Side-chain variants of a nanobody against a site made of loops

A site built from loops offers a binder a mixed surface: aromatic rings and prolines to cover, charged groups to accommodate, and exposed backbone that needs hydrogen-bond partners once water is displaced. Here that surface belongs to a pyrroline-5-carboxylate reductase catalytic N-terminal domain-containing protein from Hyphomicrobiales, and the binder is a 119-residue nanobody. All structures and outcomes below are computed predictions, with no experimental check.

Target sequence: MNYAIIGFGAIGQALARAFARNNIQVSVAARRPLEAIAPLAKAIGPTVTASSPQDALKAQTVILAIPFSEIAGLASTTNWNRKTVIDATNAIDFPDFTPSDLGGKFSSSIVQETLSGAQVVKAFNTIPAAILAQSPEEDGGRRVAFLSGDNPDARKDVSALIDDLGFAPMDLGSLQDGAPQQCFHPLWAKNLILKG

Starting nanobody: DVQLVESGGGLVQAGGSLRLSCAASGFTFNSYLMYWGRQAPGKGREWVSGIASSGFVKAYAKSVKGRFTISRDNAKNTLYLQMNNLKPEDTALYYCARQKGYKSKEMYWGQGTQVTVSS

This is the structural model for those sequences.
């Protein structure tokens, strides 16, 4: 299995629907037991397979769709070296809906430090779950999905996945150059359609 | 300079409705999340609602969810708060806000507009 989604809340299910819509195999795992998530995965489509977190983390590309605060708990769960990790998370403090205090760092930089050796690409974090769950095709164009990361090969692979899922990939470069994609920055929650 | 000017406040009976507006200038409005806050007499300022730059993501304080609707018109650089089923405890000075920076919890605040809900 090439792809796994860790986390099966609103964002995780929206991503699983995108995989199912495009007949791409994906494993899904969550904190909930396999028995609790398997009916939801089956309802989404035949290419979506519920699995244990241990089995899901064997995938070469892992999508993090859990709360940002829970990522630290993943550090010792697998060998992250050279694994492509898609960070779909946002570091948001509730109830006030403000950015978490990260000491001036980007949340994806912290993910990259925490998951030692992972090739982190930030993607899918700018699109609300309800919109992400829908077909990205609209008005003869495709919804833009931004990506950024410090490893060019990982960005190329994630860009190809975004394209395969029907979105228009927009590679912003490094995590630093991709600052506009970060939570609360200007491209976050933008709905752009690339036509032509 | 960032300028935020609220309007639409007034006196209203319990159960009634008001729509607040916030005219924004001095910055690229559609690049920023916007917020409503309020301050009741003798209390500290509290967060009421927030809205992403595109309007797609909205959040509400528990006390107003289901009764208040935040919205924005990016073409007019205007933020709105539709307040329905108003209660006396909603009486407060209401102000809109913008974060001082994208990673900051600090805010630029407007001067506010008074909402008074009579029983």

Numbering runs sequentially along each chain and follows no antibody scheme. Every mutation is in the binder and is compared with the running best.

Step 1 is S54I, in CDR2, and predicted binding deteriorates. Serine hydrogen-bonds to the backbone of target A189. Isoleucine has no hydroxyl to offer, but the variant has no reliable pose, so the cause stays open.

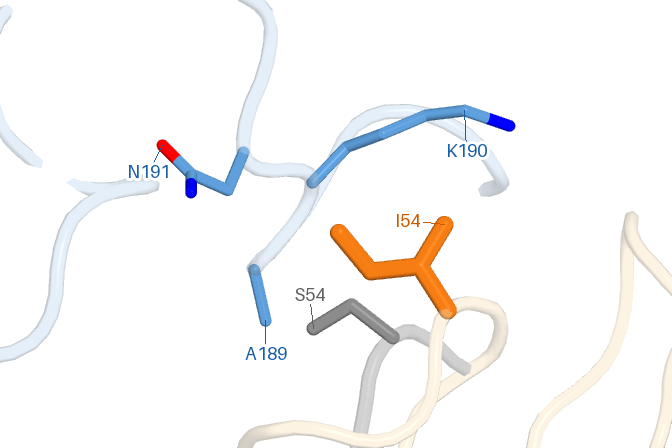
S54I near target A189, K190 and N191, with the old side chain gray, the new one orange and target residues blue. Each close-up shows one of several predicted models, with close polar atoms joined by dashes; a bond that most other predictions lack is treated as absent in the text.

Step 2, Y102T in CDR3, gives a loss in computed affinity. Tyrosine lies against target H185 and P186. Threonine is probably too short to replace that ring, although the variant cannot be placed with confidence.

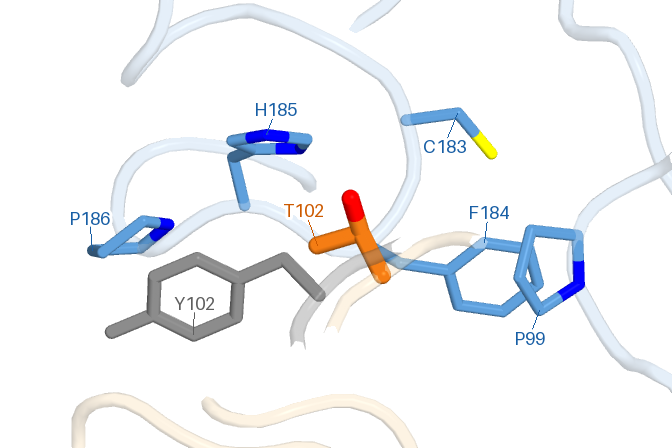
Y102T laid onto the earlier design's pose, near target F184, H185 and P186.

Step 3, L33V in CDR1, is predicted to make a better binder than the running best. Leucine touches target F97, F184 and W188; valine keeps only the phenylalanines, while binder W47 gains a hydrogen bond to the backbone of target D96. A smaller side chain may let the neighboring surfaces settle together. L33V is carried forward.

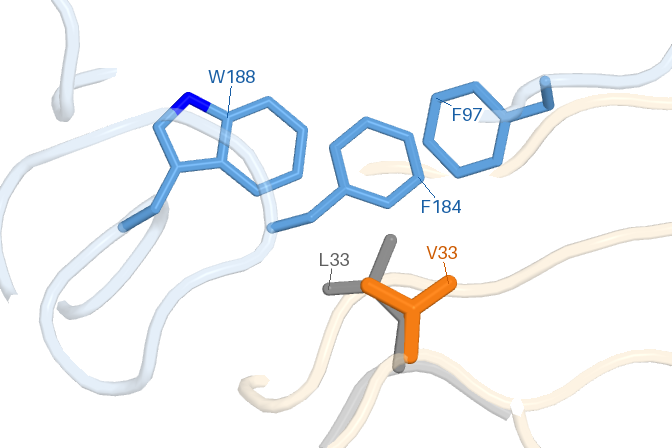
L33V beside target F97, F184 and W188.

Step 4 tries S54V; binding holds steady, per the model. Valine gives up the hydrogen bond to target A189 and keeps serine's contact with target K190. That bond appears dispensable in this background. Serine stays.

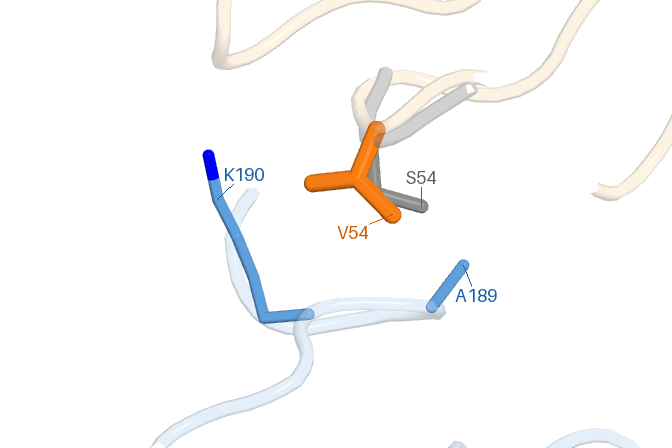
S54V beside target A189 and K190.

In step 5, the calculations indicate that S31D, in CDR1, favors complex formation. Both residues rest against target P186, so the contacts do not explain the gain. Longer-range attraction to target K190 is one possibility. S31D joins the running best.

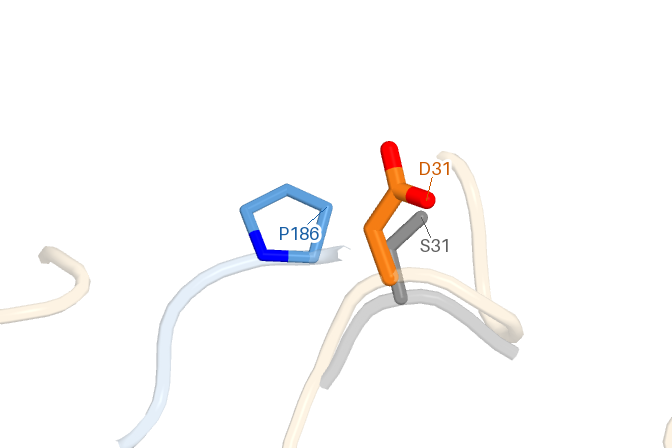
S31D beside target P186.

Step 6 is I51F, in CDR2, which I'd call a loser for predicted binding by a wide margin. Isoleucine only grazes target F97, and the variant yields no dependable pose. The larger ring may disturb the nanobody's own packing beneath CDR2.

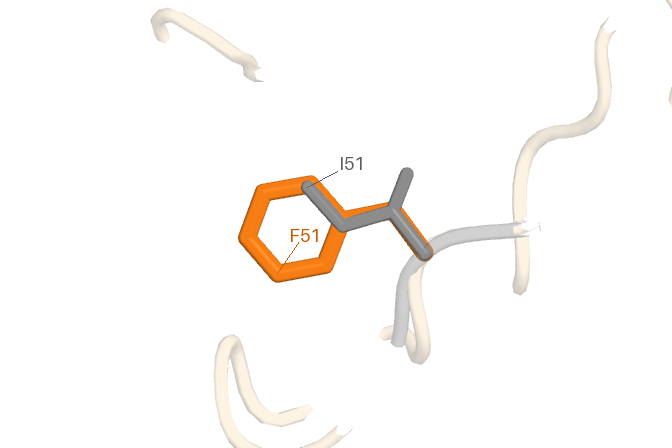
I51F laid onto the earlier design's pose, with no target residue close enough to be drawn.

After K103S in CDR3, step 7, modelled binding remains comparable. Lysine hydrogen-bonds to the backbone of target G104 and lies along target F106 and H185. Serine instead hydrogen-bonds to that histidine, with no apparent net benefit. Lysine stays.

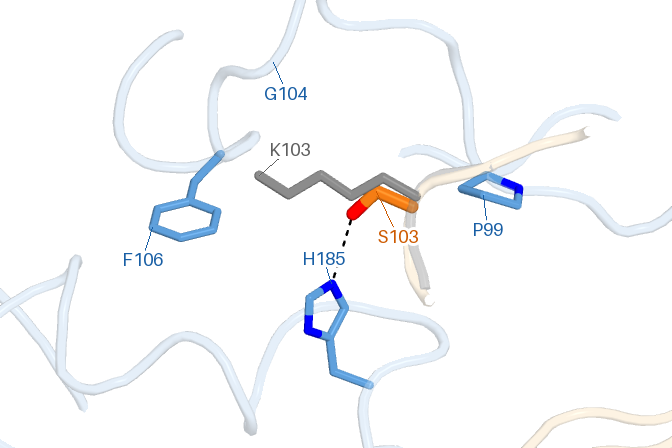
K103S among target P99, G104, F106 and H185.

Step 8, S54Y, brings essentially no change in predicted affinity. Like valine, tyrosine loses the bond to target A189 and retains contact with target K190. There seems to be room for a ring but little reward for one, and serine is retained.

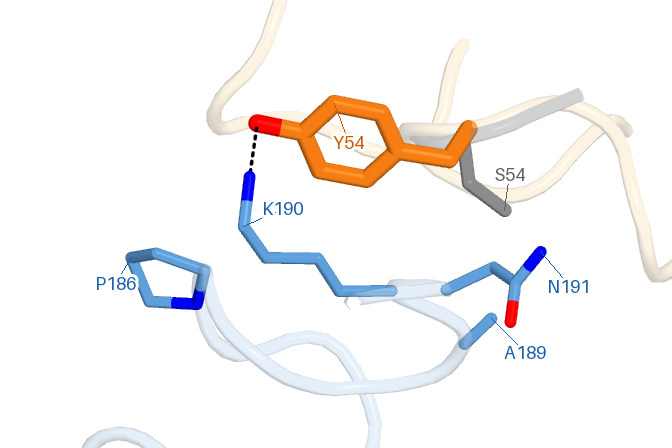
S54Y near target P186, A189, K190 and N191.

Step 9, Q99L in CDR3, likely makes a better binder than the running best, according to the model. Glutamine touches target P99, whereas leucine reaches both target P99 and F184. A nonpolar side chain plausibly suits these rings better than an amide, which is costly to take out of water. Q99L is carried forward.

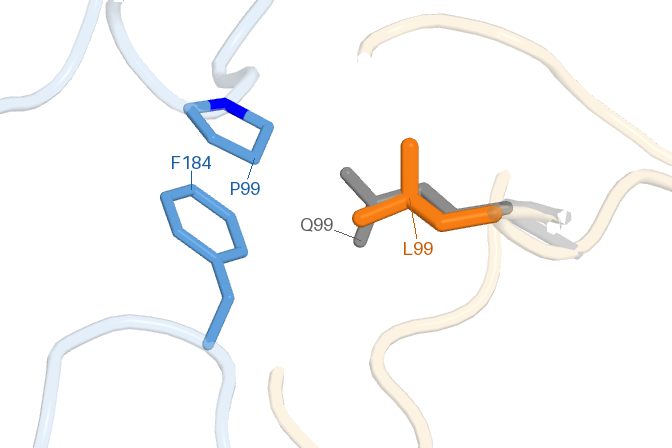
Q99L beside target P99 and F184.

Step 10 tries V33Y; binding drops sharply, per the model. Tyrosine keeps target F97 and F184 and adds W188. Meanwhile binder Y35 and V57 lose their packing against target F97, and binder W47 loses its bond to the backbone of target D96. Taken with the leucine result, this suggests that bulk here props the interface apart. Valine stays.

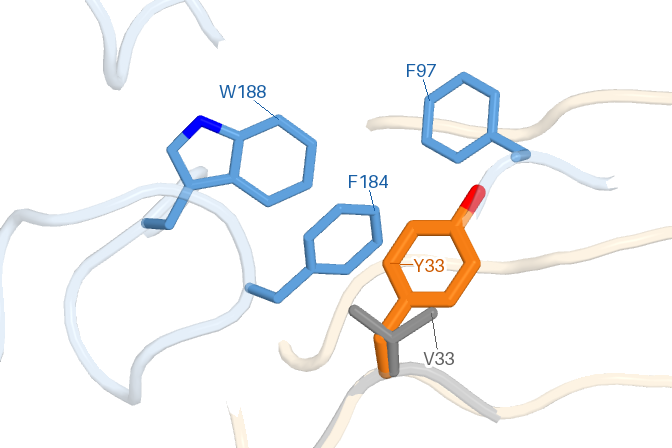
V33Y beside target F97, F184 and W188.

In step 11, the calculations indicate that S53E, in CDR2, disfavors complex formation. Serine only brushes target P186, W188 and K190. Glutamate presses against the tryptophan, and binder D31 gains a salt bridge to target K190. The cost of fitting a larger, charged group here may outweigh both additions, and the mutation is dropped.

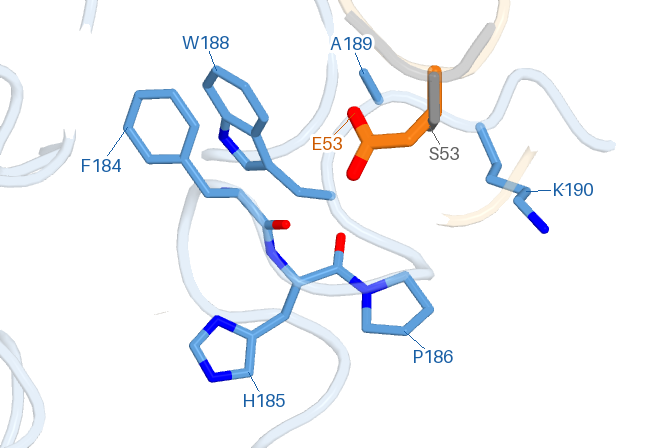
S53E near target P186, W188, A189 and K190.

Step 12 is D31G, and I'd call it a loser for computed binding. Aspartate sits against target P186, while glycine makes only faint contact with target F184 and P186. Lost packing, lost charge or a more flexible loop could each contribute. Aspartate stays.

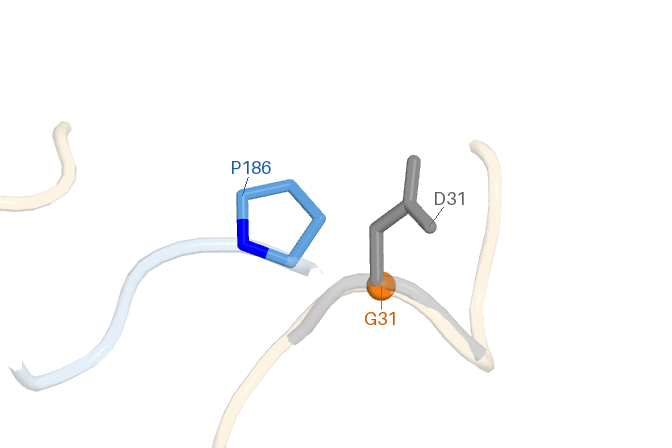
D31G beside target P186.

Step 13 repeats S54Y, now with binder L99 present, and predicted binding remains comparable. Tyrosine trades the bond to target A189 for contact with target K190, and binder N30 loses its backbone hydrogen bond to that lysine. The changes seem to cancel or to matter little, so serine remains.

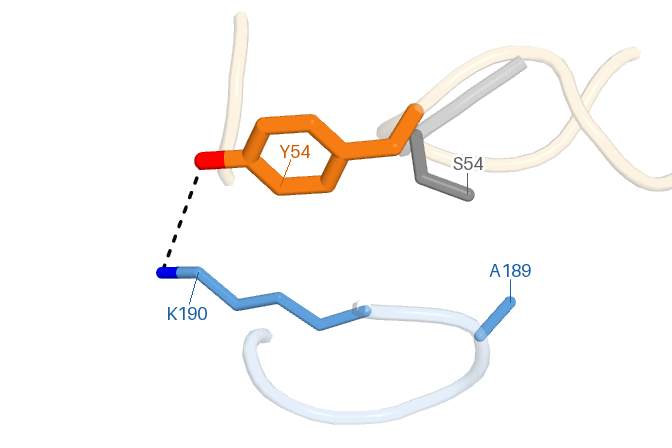
S54Y beside target A189 and K190.

Step 14 repeats K103S on the same running best, with no appreciable change in computed affinity. Lysine's contacts with target G104, F106 and H185 give way to glancing ones with target P99, S100 and H185. Serine makes no replacement hydrogen bond this time, which suggests that the lysine contributes little overall. The running best is unchanged.

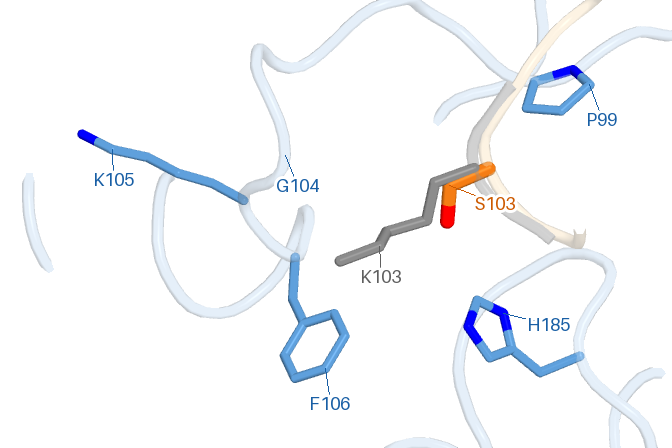
K103S among target P99, G104, F106 and H185.

Step 15, L99T, is expected to make a poorer binder than the running best. Leucine spans target P99 and F184, but threonine holds no lasting contact with the target. It is probably too short and too polar for the gap. Leucine stays.

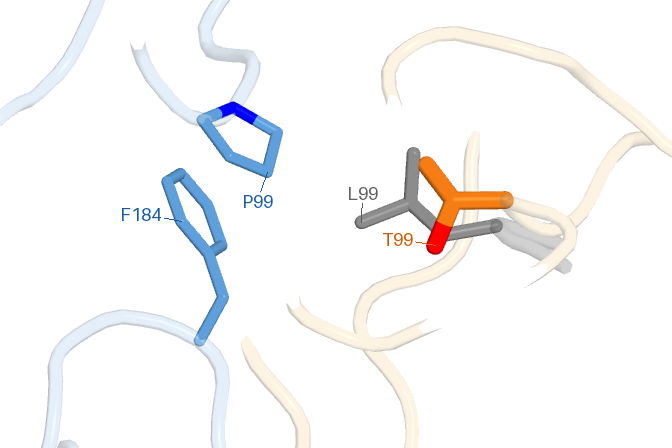
L99T beside target P99 and F184.

Step 16 tries L99W; binding falls steeply, per the model. Leucine fits against target P99 and F184, while the tryptophan variant has no trustworthy pose to inspect. The likely reading is that the indole is too large, so hydrophobicity alone is not enough. Leucine is kept again.

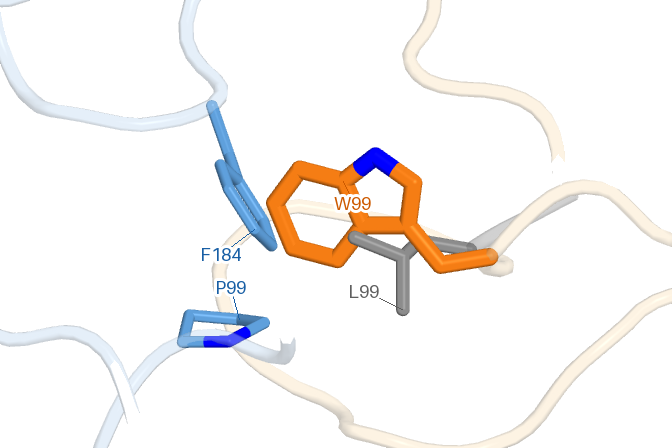
L99W beside target P99 and F184.

In step 17, the calculations indicate that S53Y strongly disfavors complex formation. Where serine hardly meets the target, tyrosine hydrogen-bonds to the backbone of target F184 and H185 and lies against both, along with target P186, W188, A189 and K190. Binder D31 again gains its salt bridge to target K190. These added contacts do not explain the loss; as with glutamate, making room for a larger residue may strain the loops. Serine stays.

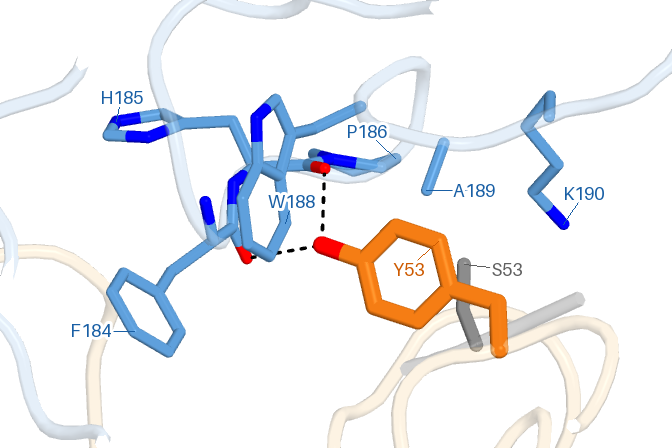
S53Y among target F184, H185, P186, W188, A189 and K190.

The best design of the series carries S31D, L33V and Q99L. Its predicted binding is far better than that of the start, and its interface is modelled with confidence.

Final nanobody: DVQLVESGGGLVQAGGSLRLSCAASGFTFNDYVMYWGRQAPGKGREWVSGIASSGFVKAYAKSVKGRFTISRDNAKNTLYLQMNNLKPEDTALYYCARLKGYKSKEMYWGQGTQVTVSS

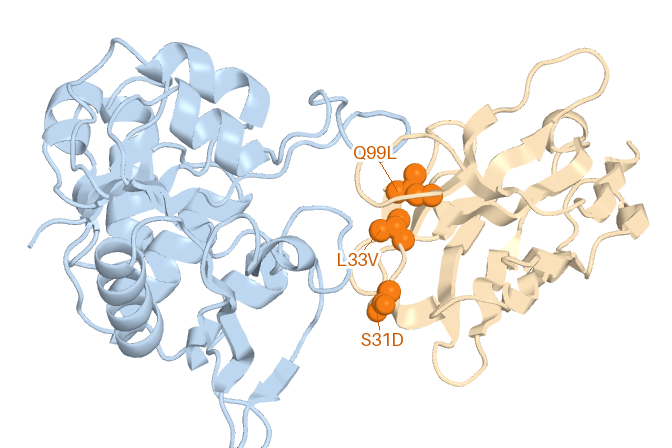
The whole final complex, with the target pale blue, the binder pale orange and the side chains that differ from the start as orange spheres.

For this target, the predictions favor nonpolar side chains of the appropriate size against its rings. Binder position 33 does best with a compact valine against target F97 and F184, and position 99 with leucine across target P99 and F184. Binder position 102 prefers tyrosine to threonine over target F184, H185 and P186. Beside target P186, binder position 31 prefers aspartate to serine or glycine.

Other modelled contacts surround these, though no mutation tests their worth. Binder Y35, W47, V57 and A59 cover the target loop around F97, with Y35 and W47 hydrogen-bonding to its backbone. Binder K105 forms a salt bridge with target D93 and hydrogen-bonds to target T98 and the backbone of P99, while binder N30 and F56 meet target K190 and N191, respectively.

The predictions leave some freedom at binder position 103, which accepts lysine or serine, and at 54, which accepts serine, valine or tyrosine, although isoleucine fares worse there in the starting background. They argue against trimming binder positions 99 and 102 to threonine and against glutamate at 53. Above all, they disfavor the large aromatics tried at binder positions 33, 51, 53 and 99, even where the new ring touches more of the target.